A phenylalanine on an edge strand sits in the middle of this binding site, which belongs to an ATP-dependent DNA ligase from Mycobacteriales. The sequence used may be just one domain of the enzyme.

Target: MADHDVRFSASRVRVAGIDFEFDVAIDGRTLGTLYVSEGNLQWRPKHGQKRIPISWKEFAEWAES

Starting minibinder, 94 residues: DPNDDERARLDGTDEDGVSFSIRIYQSRDDPNRWRLRLRKDDGSAARYVYANSLEKAYFFAILGLADLAAPAIPAGQTTNFDFNGPLTVSAKRS

Computed backbone of the complex, before any changes:
Amino acid sequence: MADHDVRFSASRVRVAGIDFEFDVAIDGRTLGTLYVSEGNLQWRPKHGQKRIPISWKEFAEWAES
Amino acid sequence: DPNDDERARLDGTDEDGVSFSIRIYQSRDDPNRWRLRLRKDDGSAARYVYANSLEKAYFFAILGLADLAAPAIPAGQTTNFDFNGPLTVSAKRS
Repeated sequence: MADHDVRFSASRVRVAGIDFEFDVAIDGRTLGTLYVSEGNLQWRPKHGQKRIPISWKEFAEWAES
Repeated sequence: DPNDDERARLDGTDEDGVSFSIRIYQSRDDPNRWRLRLRKDDGSAARYVYANSLEKAYFFAILGLADLAAPAIPAGQTTNFDFNGPLTVSAKRS
């Protein structure tokens, strides 16, 4: 059961070179920051100093597993 | 679906005044079965995204938010999105 809508959403976010930052909290506790850009995703855990790059291919493979 | 629990929801309006919504459901019969409903009141049909874990559902919701609400995230400002559940997202354009 592939999640083809995930690929569609990622494609739309890649348009026009606009970058987004999403600070994510679950149950009131900050989890980290998701950075969305045309070329990739990046994740920075709450206490991490560096962003962990995630290619769109890596994300799609994870989403489909 | 009567076997799905709504675990999170977000309602909002983009800069053009178009309403959008995200709903996140978890199956009672299979806790690893998640369904997201993404909708925009622009005449388009609702879209459905399926996930096999909580983490996937939340990240799919964030990407859906980027897709549906990009015009609602002004440059240089932080916009808070509360999914009326466990997920809260603060968004800004870089």

All structures and binding outcomes here are computed, and none has been checked by experiment.

The binder's strand 6 pairs with the target's backbone from Asp19 to Ala25, while its helix 1 lies across a largely hydrophobic face. Both touch that central target residue, Phe22. Each variant is built on the best design so far, called the reference, and compared with it. Replacements are always in the binder.

The first variant combines Y58H, P86G and T88I. Tyr58 in helix 1 rests on target Ile26, while loop residue Pro86 and strand 6 residue Thr88 form backbone hydrogen bonds with target Asp27 and Ala25, respectively. In the prediction, the trio appears to boost binding, and it becomes the reference. Those contacts all persist, and binder Glu55 and Lys56 gain contacts with target Trp62 and the Ser65 backbone, respectively. Glycine may ease the entry into the strand, and isoleucine suits strands, but no single replacement can take the credit.

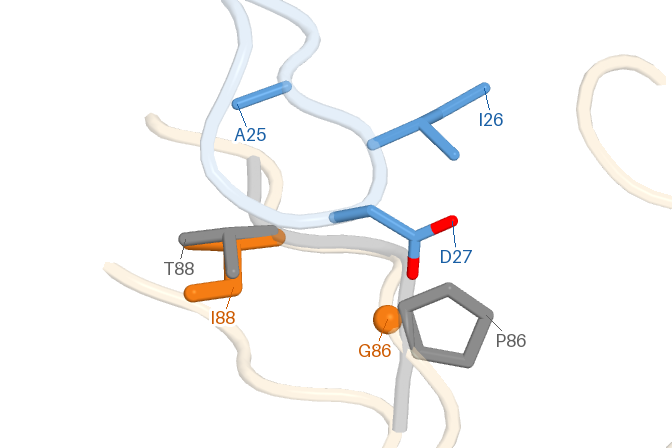
P86G and T88I beside target Ala25, Ile26 and Asp27, with old side chains gray, new ones orange and target residues blue. In every panel, a dashed line is a polar contact in that particular model; only those that persist from model to model count as bonds in the text.

D67G replaces a helix 1 aspartate that forms a salt bridge with target Arg12. Against the reference, its predicted binding is judged worse. Gly67 makes no lasting contact, so the lost charge pair is a likely cause, though glycine may also loosen the helix.

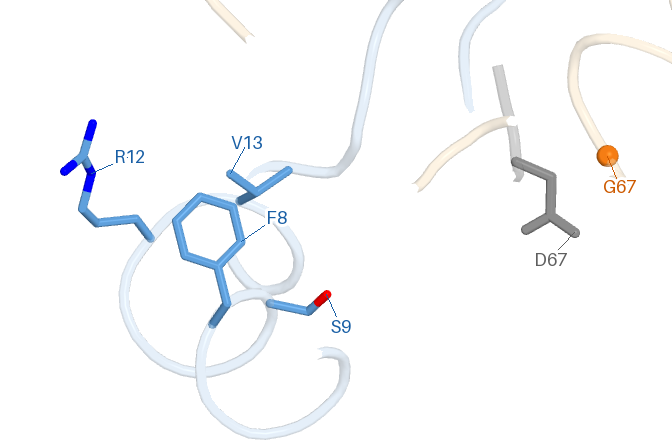
D67G near target Phe8, Ser9, Arg12 and Val13.

S27D, in a loop, and L68V, in helix 1, change residues with no stable hold on the target. Should the binder carry both, its affinity is expected to rise, so both join the reference. Neither new residue engages the target, although binder Ala66 now meets target Phe20. Any effect is probably indirect, and the contacts do not reveal its source.

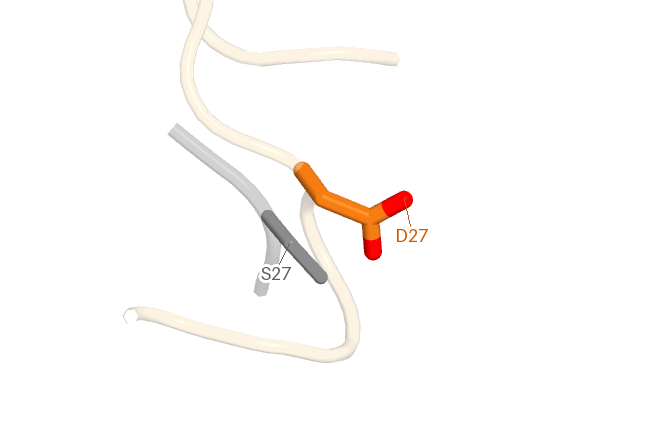
S27D, with no target residue near enough to draw.

E55L replaces a helix 1 glutamate lying against target Trp62. Once it is in the sequence, computed affinity is higher, and the reference takes it on. Leu55 only grazes target Ile26 and Trp62, while binder Phe59 gains contact with target Leu34. Removing a charge beside hydrophobic residues may matter more than the leucine's own packing.

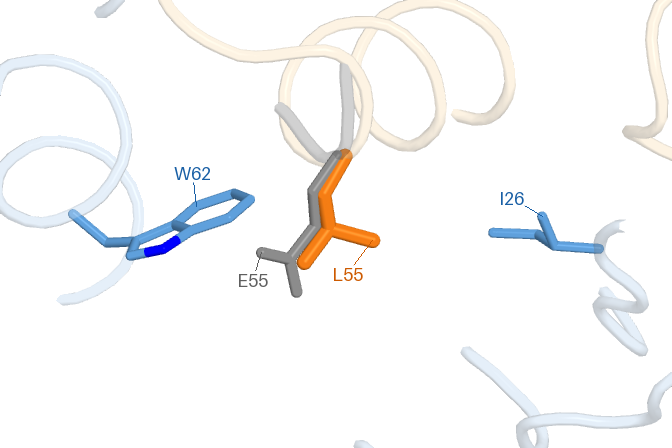
E55L with target Ile26 and Trp62.

R47E, K56N and L87Y come together. Arg47 in strand 4 touches target Phe8 and sits near Arg12. Lys56 in helix 1 lies against target Trp62 and Ala63 and hydrogen-bonds to the backbone of Trp62 and Ser65, while Leu87 in strand 6 skims target Val24 to Ile26. Following these replacements, predicted binding is greatly reduced. The complex cannot be modelled reliably, so the damage cannot be traced to one position.

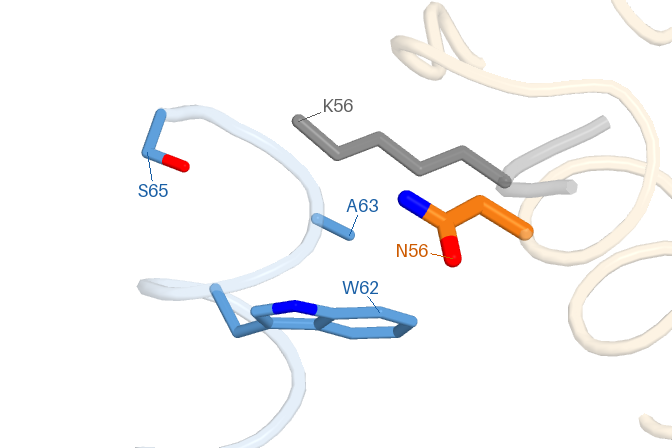
K56N with target Trp62, Ala63 and Ser65.

A91G removes a strand 6 methyl group that touches target Phe22. If it is introduced, binding is predicted to stay about the same, and the reference keeps alanine. Gly91 only brushes target Glu21 and Phe22, and binder Lys92 loses its salt bridge to Glu21. Neither the methyl nor the bridge seems essential.

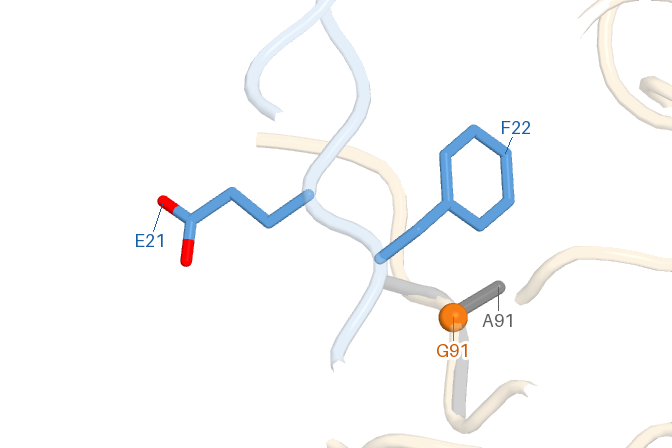
A91G beside target Glu21 and Phe22.

L63F enlarges a helix 1 leucine nestled against target Val36, Trp56 and Phe59. In the model, it appears to compromise binding. Phe63 keeps those partners and adds target Leu34 and Leu41. More contact need not mean a better fit: the ring may crowd a pocket suited to leucine.

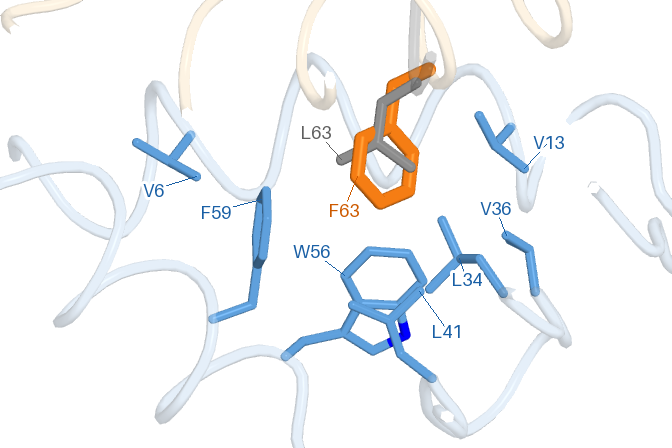
L63F among target Leu34, Val36, Leu41, Trp56 and Phe59.

V89N puts an amide in place of a strand 6 valine resting on target Phe22. Set against the reference, its computed binding is far worse. No dependable arrangement of the complex emerges, plausibly because asparagine is costly to bury and favors strands less than valine does.

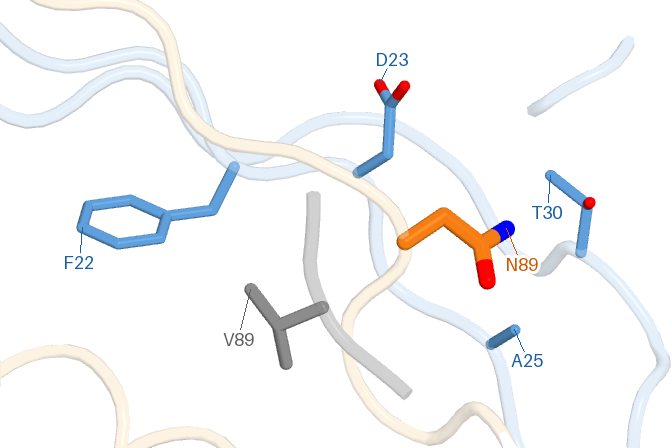
V89N near target Phe22, Asp23, Ala25 and Thr30.

Another variant joins H58F, I62E and G86A. In helix 1, His58 touches target Ile26 and Ile62 covers target Phe22 and Val24, while Gly86 bonds to the backbone of target Asp27. Should the binder carry all three, its predicted affinity falls sharply. Its placement on the target becomes uncertain. A buried charge at position 62 is the natural suspect, though no variant isolates it.

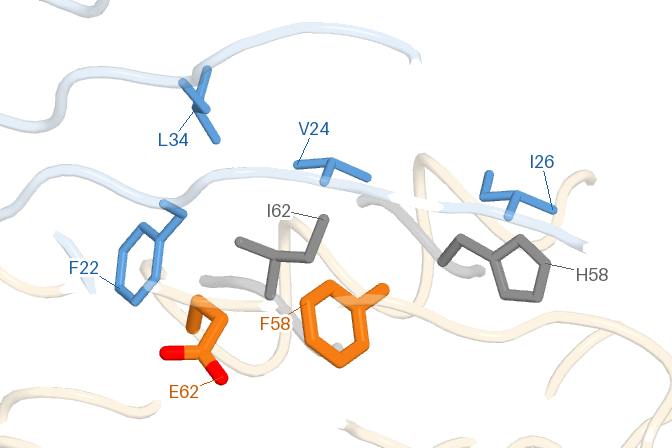
I62E and H58F, laid onto the earlier design's pose, with target Phe22, Val24, Ile26 and Leu34.

G76N alters a loop glycine with no regular target partner. With it in the sequence, expected affinity is essentially unchanged, and the reference stands. Asn76 finds no partner either, and the bridge from binder Lys92 to target Glu21 again disappears at no evident cost.

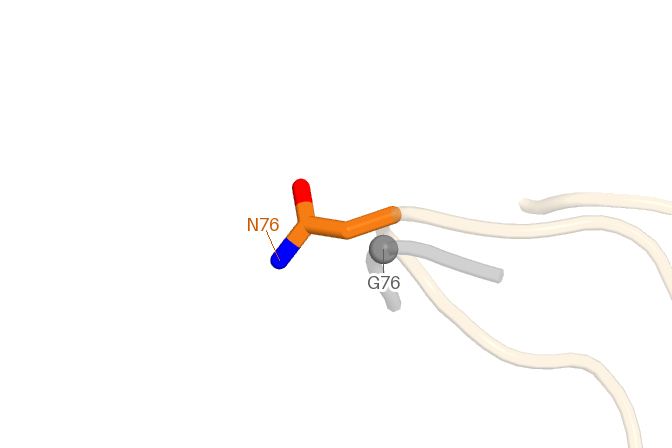
G76N, with no target residue within drawing range.

A66Y changes the helix 1 alanine against target Phe20, and G85S changes a loop glycine at the fringe of target Asp27. Following both, modelled binding is reduced. Tyr66 reaches target Val13, Phe20, Phe22 and Val36, but binder Phe59 loses target Leu34 and binder Leu63 loses Val36. The ring may prop the helix away, although the serine could contribute.

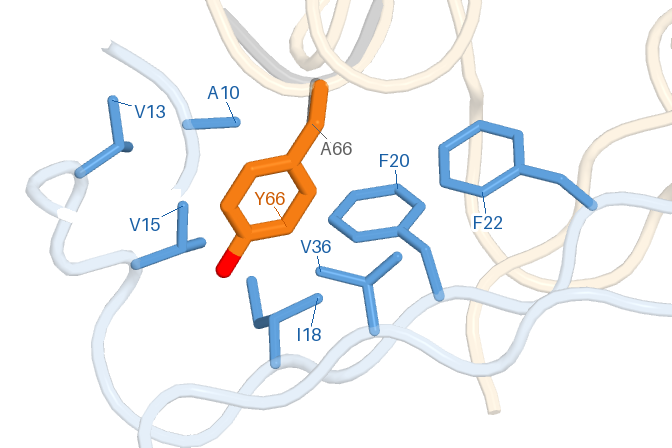
A66Y among target Val13, Phe20, Phe22 and Val36.

V89F exchanges the valine on target Phe22 for an aromatic residue. If it is introduced, binding is predicted to weaken greatly. There is no trustworthy bound structure to inspect. Taken with V89N, this suggests that the position needs compactness as well as hydrophobicity.

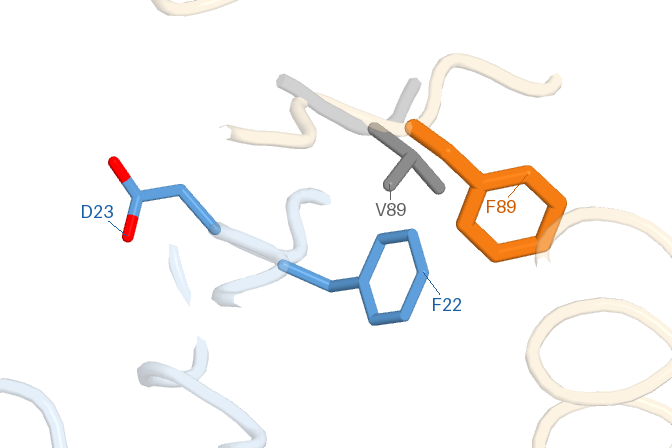
V89F, laid onto the earlier design's pose, beside target Phe22 and Asp23.

H58A trims the histidine lying on target Ile26. By the calculation, it appears to compromise binding severely. Ala58 hardly reaches Ile26, and contacts shift elsewhere, with binder Leu54 now touching that residue. Since tyrosine and histidine both cover Ile26, side-chain bulk probably matters here.

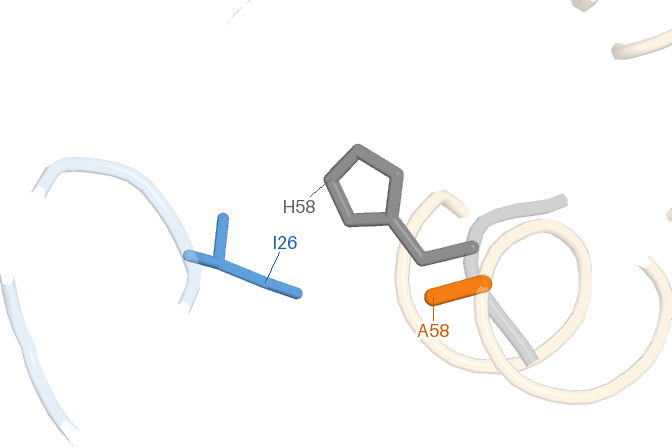
H58A beside target Ile26.

K56A shortens the lysine that bonds to the backbone of target Trp62 and Ser65. Compared with the reference, its predicted binding is worse. Ala56 still touches target Trp62 and Ala63 but cannot make those hydrogen bonds. Binder Asn52 trades its bond to target Ser65 for bonds to Trp62 and Ala63, apparently without making up the loss.

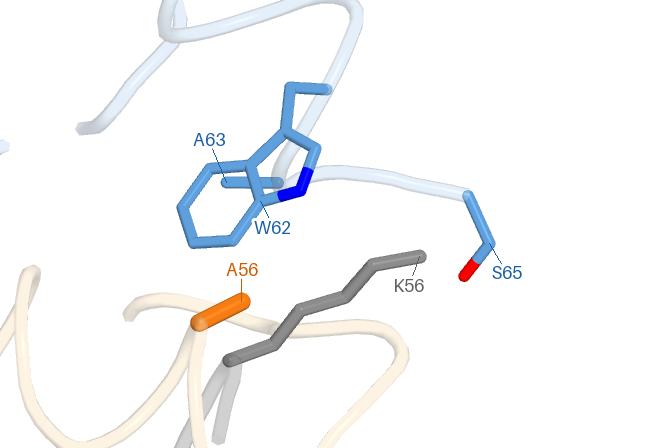
K56A with target Trp62, Ala63 and Ser65.

V18R, G86L and I88T arrive together. Val18 in strand 2 has no settled target contact, while Gly86 and Ile88 pair with the backbone of target Asp27 and Ala25. Should the binder carry this set, its affinity is expected to fall. Arg18 stays off the target and Thr88 keeps the pairing, but Leu86 loses its hydrogen bond. That loss may be responsible, or the arginine may disturb the binder's own fold.

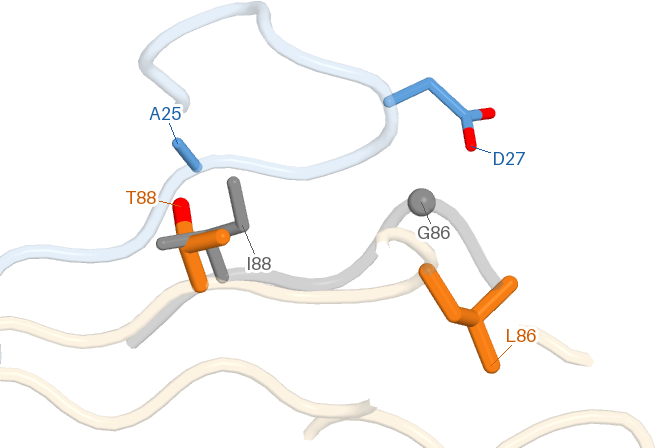
I88T and G86L beside target Ala25 and Asp27.

R93K swaps the strand 6 arginine lying across target Ile18 and Phe20. Once lysine is in place, computed affinity is about the same, so the reference keeps arginine. Lys93 touches the same residues, suggesting that either long aliphatic stem serves.

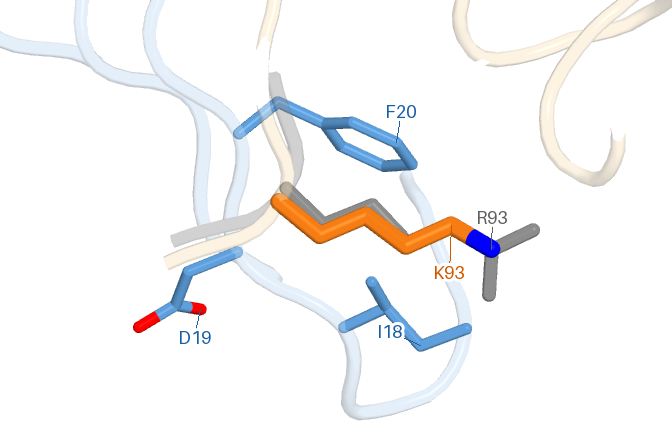
R93K with target Ile18, Asp19 and Phe20.

The best design overall is therefore the reference established by E55L, carrying S27D, E55L, Y58H, L68V, P86G and T88I. It is predicted to bind far better than the start, and its interface is modelled with confidence.

Final design: DPNDDERARLDGTDEDGVSFSIRIYQDRDDPNRWRLRLRKDDGSAARYVYANSLLKAHFFAILGLADVAAPAIPAGQTTNFDFNGGLIVSAKRS

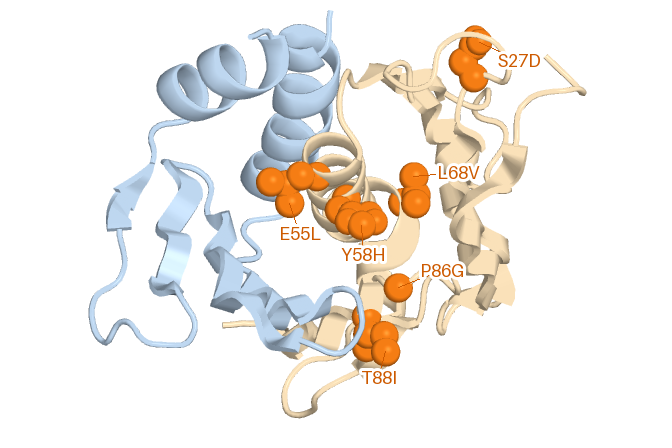
The final complex, with the target pale blue, the binder pale orange and side chains that differ from the start as orange spheres.

For this target, the predictions favor a binder that pairs with the backbone from Asp19 to Asp27 and covers the neighboring hydrophobic face with closely fitted side chains. On the binder, that means a compact nonpolar Val89 and probably an aliphatic Ile62 against target Phe22, leucine at 63, a ring such as histidine at 58, and probably small residues at 66 and 86. At the rim, they favor Lys56 for the target's C-terminal backbone, Asp67 opposite target Arg12, and leucine over glutamate at 55. Binder positions 76, 91 and 93 tolerate the replacements tried. The changes to avoid are polar or charged groups against target Phe22, oversized rings where smaller side chains already fit, and trimming binder residues 56, 58 or 67 until their contacts are lost.